Client: Which surface of the target does this nanobody cover? Here are the sequences.

The target, a MoaD/ThiS family protein from Neiella: MIQIQTAQSLPIKFKLGATLLDDPAPHESLAKKQELLAQQFPQLRFTHIYESDAVIESGTKVYPILVPPPKVNG

The starting nanobody: QVQLQESGGGLEQPGGSLRLSCATSGVPSHILFEGWYRQAPGKQRELVATFLLGDFPGYADFVEGRFTISRDNAKNTVYLQMNGLRPEDTAVYYCHANVPGPSGMTSAQYWGQGTQVTVSS

This is the structural model for those sequences.
Amino acid sequence: MIQIQTAQSLPIKFKLGATLLDDPAPHESLAKKQELLAQQFPQLRFTHIYESDAVIESGTKVYPILVPPPKVNG
Amino acid sequence: QVQLQESGGGLEQPGGSLRLSCATSGVPSHILFEGWYRQAPGKQRELVATFLLGDFPGYADFVEGRFTISRDNAKNTVYLQMNGLRPEDTAVYYCHANVPGPSGMTSAQYWGQGTQVTVSS
């Protein structure tokens, strides 16, 4: 039997620095997950999470949480 | 363990200034968040200013240029310089840290006991 399952069933984590945060809503979009993370941690409203940055680590899909670069002129 | 102790609160007049201090101990160098929240009577606790990963400073919209967060790494102290104070800034101000757990697999939040800032009308 050919099993037509995708890797979408992998657990999801969010990485901030060296720390992994839990997926607040396993069945929601990345945008909604980011919104919910920012409700738990208001500091995350200053961060960005991109689908293209996700990597698979030991059977887990890990999204890096990106902190903006330091302020520059203009 | 991790300890946070605020100081510097008090009574000020509108337009006045205060500098809040948060002495930290037991905090590793790769902290996730470190900064200030406030809670006014009858309102929810709200973020005022924060460092992310010990670097990027972020401010709530209501701050807009009046407050500045800073850090003295040698003293393990975070400051909030508050200028242009207004009566609506009246609140208990809490130092906050989000610190990686012992294994680095989780994080933990720590709060100080708070320092009262009162701005008279």

Consultant: A largely hydrophobic patch: target residues Leu16 to Thr19, a mostly helical stretch from Phe41 to Phe46, and Val67 and Pro68. Every structure and binding outcome here is computed, not measured. Numbering runs sequentially along each chain, not by an antibody scheme. Each round mutates the template, the best nanobody so far.

Client: Suppose we put isoleucine in place of Leu52, methionine in place of Leu53 and tyrosine in place of Phe56, all in CDR2. An upgrade?

Consultant: More of a wash, by prediction. Ile52 keeps the same partners, Met53 loses target Val67, and Tyr56 trades target Phe46 for Pro69 and Pro70. The template stays.

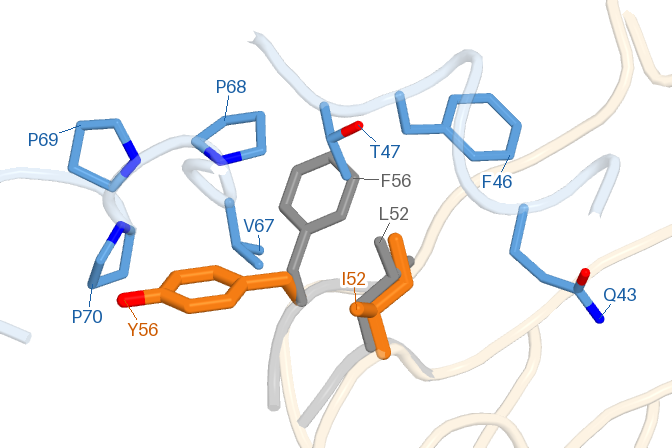
Tyrosine in place of Phe56 and isoleucine in place of Leu52 near target Phe46 and Val67, with old side chains gray, new ones orange and target residues blue. Only one of the repeated predictions is pictured each time, with dashes for its possible hydrogen bonds; the description keeps to bonds found in a majority of the models.

Client: Would serine in place of Thr50 loosen the hold?

Consultant: Yes, the predicted hold loosens greatly. CDR2's Thr50 rests against target Gln43 and Phe46, and with serine no reliable pose emerges. Serine keeps the hydroxyl, so the missing methyl probably matters.

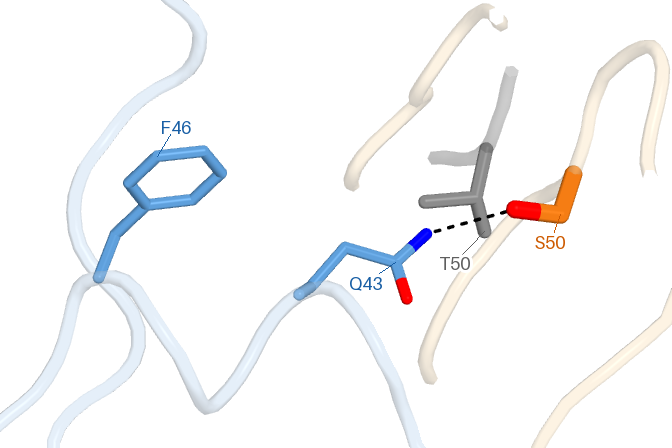
Serine in place of Thr50, with target Gln43 and Phe46.

Client: Is isoleucine in place of Leu52, alone, bad news?

Consultant: No, good news: predicted binding rises, and this becomes the template. Both residues touch target Gln43, Phe46 and Val67, so the contacts don't explain it. Branching nearer the backbone may simply fit better.

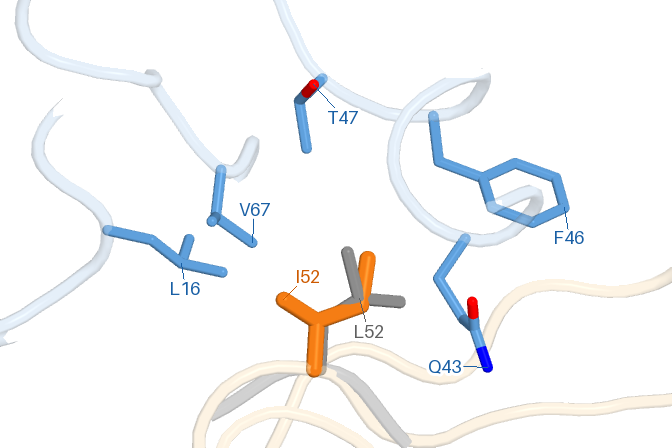
Isoleucine in place of Leu52, with target Gln43, Phe46 and Val67.

Client: Would glycine in place of Thr106, in CDR3, be an upgrade?

Consultant: Yes, a predicted upgrade, and it carries forward. Threonine only grazes target Thr19 and Leu20, whereas glycine makes a backbone-to-backbone hydrogen bond with Leu20. The binder's Pro100 also settles against target Thr19. Losing the side chain plausibly lets the backbones approach.

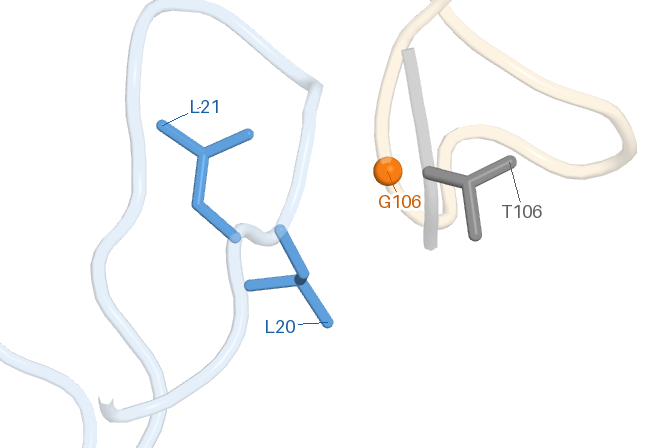
Glycine in place of Thr106, with target Leu20 and Leu21.

Client: Do tyrosine in place of Phe33, leucine in place of Ile52 and threonine in place of Pro100 weaken the grip?

Consultant: Yes, drastically in the prediction, leaving no trustworthy pose. In the template, CDR1's Phe33 nestles among target Leu16, Phe41, Gln43 and Leu44, while the other two supply the packing just described. This round cannot divide the blame.

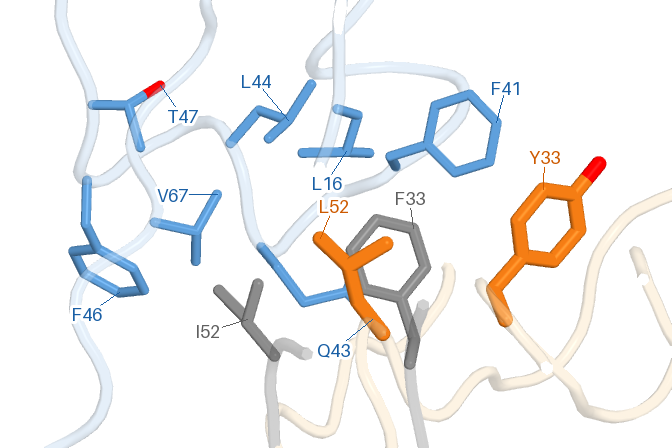
Leucine in place of Ile52 and tyrosine in place of Phe33, with target Leu16, Phe41, Gln43 and Phe46.

Client: Are threonine in place of Leu32, tryptophan in place of Gly104 and valine in place of Ser107 bad news?

Consultant: Yes, predicted binding suffers badly, and the pose becomes uncertain. CDR1's Leu32 lies against target Leu16 and Thr19. In CDR3, Gly104 bonds to target Leu20's backbone and Ser107 skims target Phe41. Lost packing or crowding could be responsible.

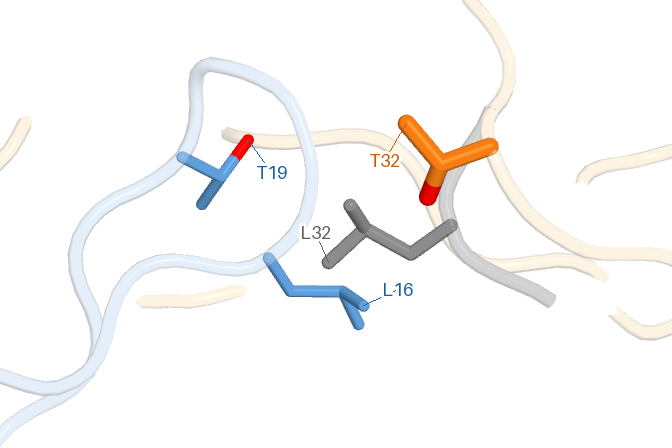
Threonine in place of Leu32, laid onto the template's pose, with target Leu16 and Thr19.

Client: Suppose we put aspartate in place of Gly58, in CDR2. An upgrade?

Consultant: No, a large predicted downgrade. Glycine hardly reaches target Phe46. Aspartate presses against it and forms a salt bridge with target Arg45, which also hydrogen-bonds to the binder's Tyr59 backbone. But binder Thr50, Ile52 and Phe56 all lose Phe46, apparently a greater cost than the new bonds repay.

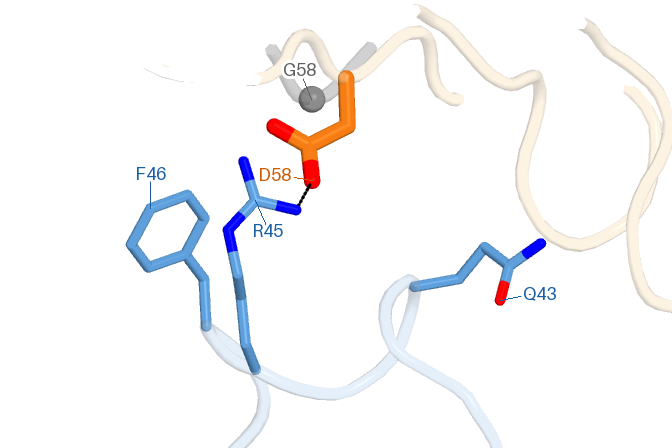
Aspartate in place of Gly58, with target Gln43, Arg45 and Phe46.

Client: Would asparagine in place of Asp55 loosen the hold?

Consultant: No, the predicted hold is about unchanged, and the template stands. This CDR2 residue goes from leaning on target Pro70 to brushing it, so neither the charge nor that contact seems crucial.

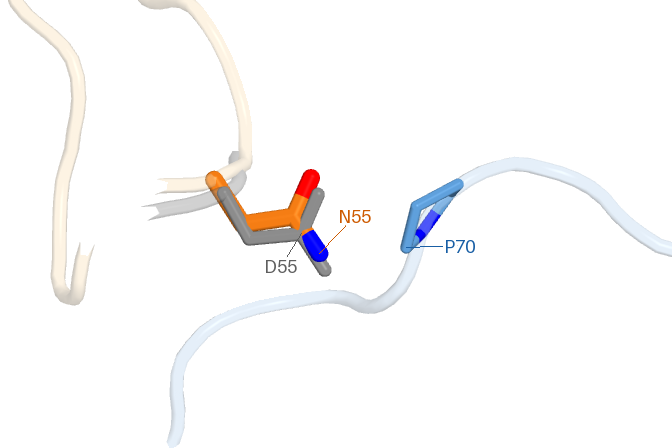
Asparagine in place of Asp55, with target Pro70.

Client: Is tyrosine in place of Phe33, by itself, bad news?

Consultant: Yes, predicted binding falls sharply, with no dependable pose. Tyrosine adds only a hydroxyl, but the pocket of target Leu16, Phe41, Gln43 and Leu44 is mostly greasy and probably lacks room or a bonding partner for it. This alone could explain the earlier triple's fall.

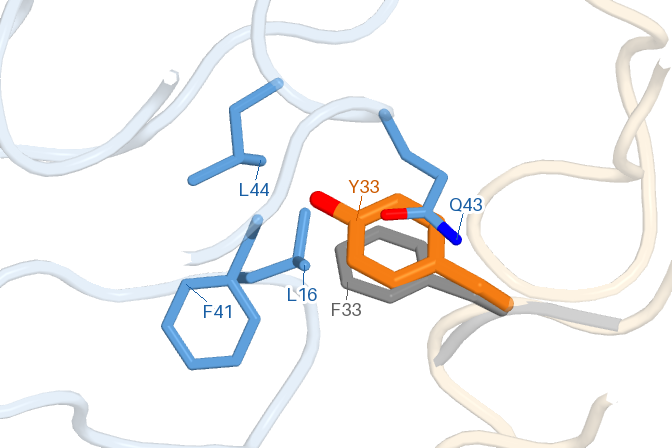
Tyrosine in place of Phe33, laid onto the template's pose, with target Leu16, Phe41, Gln43 and Leu44.

Client: Would valine in place of Phe56, valine in place of Tyr59 and leucine in place of His96 be an upgrade?

Consultant: No, a predicted downgrade. Val56 keeps target Val67 and Pro68 but loses Phe46. Position 59 still just grazes target Phe46, and CDR3's position 96 target Gln43. The lost aromatic contact is a plausible cause, though it isn't isolated.

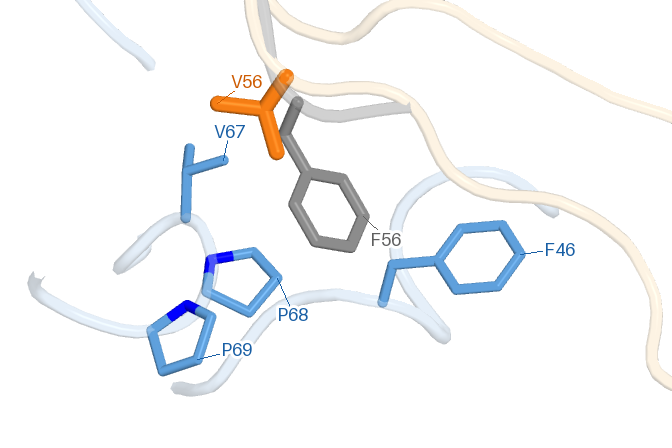
Valine in place of Phe56, with target Phe46, Val67 and Pro68.

Client: Do tyrosine in place of Phe56, tyrosine in place of Gly58 and threonine in place of Gly106 loosen the hold?

Consultant: Yes, the computed hold is far weaker, with no clear pose. Threonine undoes the mutation that brought a backbone bond to target Leu20, and Tyr58 may crowd target Phe46, where Phe56 sits. The individual effects are unresolved.

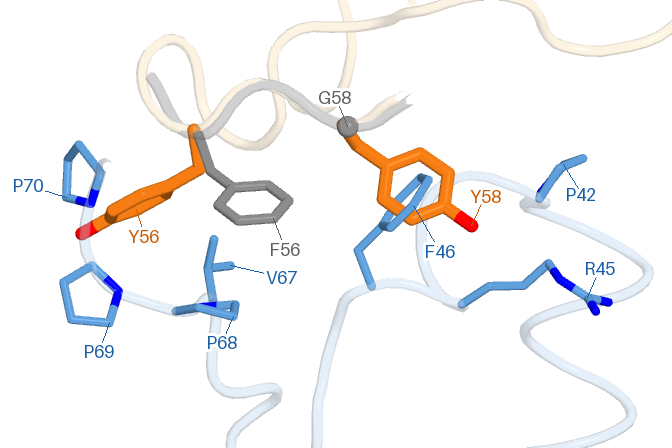
Tyrosines in place of Phe56 and Gly58, laid onto the template's pose, with target Arg45, Phe46 and Val67.

Client: Are histidine in place of Leu32, asparagine in place of Thr50 and methionine in place of Asp55 bad news?

Consultant: Yes, predicted binding suffers heavily, and no convincing pose remains. The template uses these positions against target Leu16 and Thr19, Gln43 and Phe46, and Pro70, respectively. More polar side chains at the first two may pack poorly, but no single cause is established.

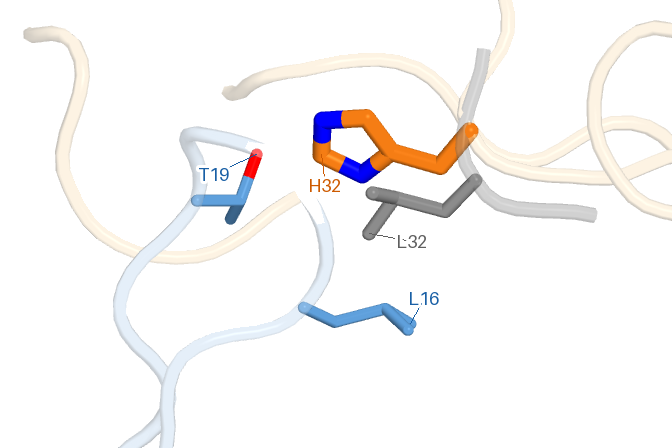
Histidine in place of Leu32, laid onto the template's pose, with target Leu16 and Thr19.

Client: Suppose we put phenylalanine in place of Leu53, glutamate in place of Asp55 and leucine in place of Pro100. An upgrade?

Consultant: No, a steep predicted downgrade, without a reliable pose. Leu53 lies on target Leu16 and Gly17, Asp55 on target Pro70, and Pro100 on target Thr19. A ring may be too bulky at 53, or CDR3 may need proline's stiffness.

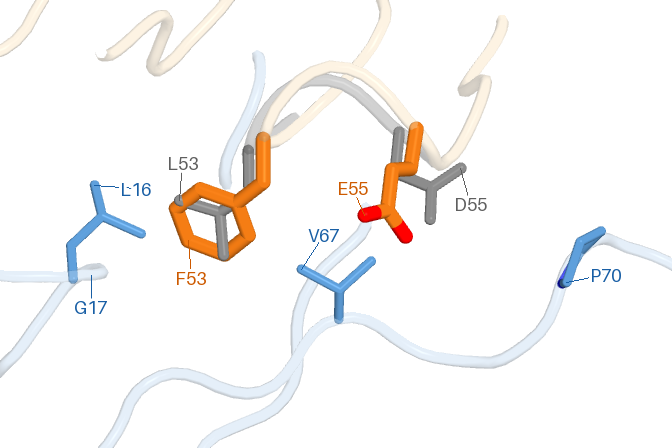
Phenylalanine in place of Leu53 and glutamate in place of Asp55, with target Leu16, Gly17 and Pro70.

Client: Would leucine in place of Gly104 weaken the grip?

Consultant: Yes, greatly, as modelled. Leucine barely reaches target Thr19 and Leu20. The backbone bonds from binder positions 104 and 106 to Leu20 both vanish, as does Pro100's contact with Thr19. A bulky side chain here seems to dislodge the loop, which also fits the tryptophan variant.

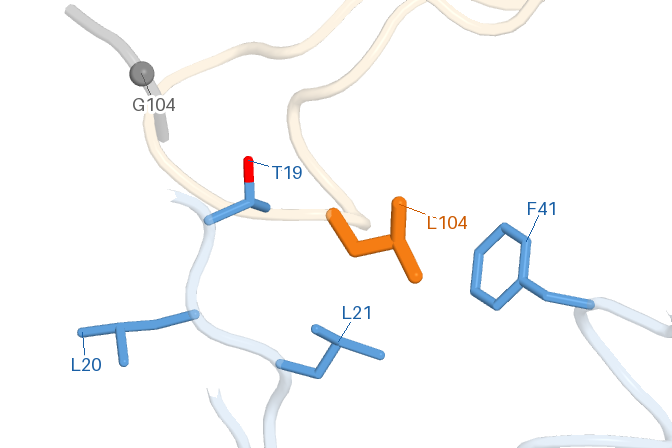
Leucine in place of Gly104, with the old binder laid onto the new pose beside target Thr19 and Leu20.

Client: Is glycine in place of Asn98 bad news?

Consultant: Yes, predicted binding drops. Asparagine only skims target Phe41, and glycine makes no lasting contact. So small a loss explains little; perhaps glycine leaves CDR3 too flexible.

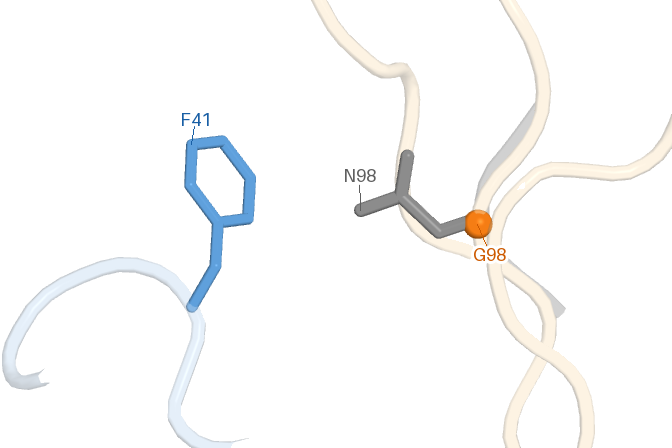
Glycine in place of Asn98, with target Phe41.

Client: Would tyrosine in place of Phe56, alanine in place of Pro57 and arginine in place of Ala108 be an upgrade?

Consultant: Yes, a predicted upgrade, and all three are kept. Tyr56 retains target Phe46, Val67 and Pro68, while positions 57 in CDR2 and 108 in CDR3 make no steady contact before or after. The contacts don't explain the gain, and no one mutation earns the credit.

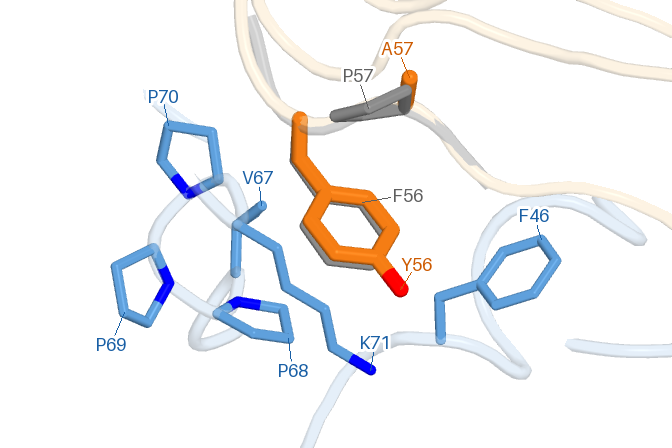
Tyrosine in place of Phe56 and alanine in place of Pro57, with target Phe46, Val67 and Pro68.

Client: Which design comes out best?

Consultant: That one, carrying Ile52, Tyr56, Ala57, Gly106 and Arg108. It is predicted to bind far better than the start, with a confidently modelled interface.

Its sequence: QVQLQESGGGLEQPGGSLRLSCATSGVPSHILFEGWYRQAPGKQRELVATFILGDYAGYADFVEGRFTISRDNAKNTVYLQMNGLRPEDTAVYYCHANVPGPSGMGSRQYWGQGTQVTVSS

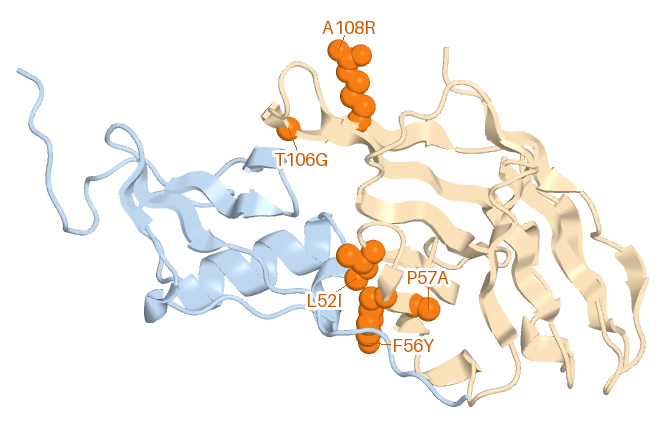
The whole final complex, target pale blue and binder pale orange, with side chains that differ from the start as orange spheres.

Client: So what does this target want from a binder?

Consultant: The predictions favor hydrophobic packing plus close backbone pairing. Binder Phe33 fills the pocket beside target Leu16 and Phe41, with Leu32 and Leu53 also covering Leu16. Around target Phe46, they favor threonine at binder position 50, isoleucine at 52 and an aromatic ring at 56. Framework Tyr37 and Leu47, never varied, meet target Pro42 and Gln43. In CDR3, glycines at 104 and 106 bond to target Leu20's backbone, while Pro100 rests on target Thr19.

They disfavor a hydroxyl on the ring at 33, serine at 50, glycine at 98, bulk at 104 or 106, and a salt bridge from 58 that costs the packing around target Phe46.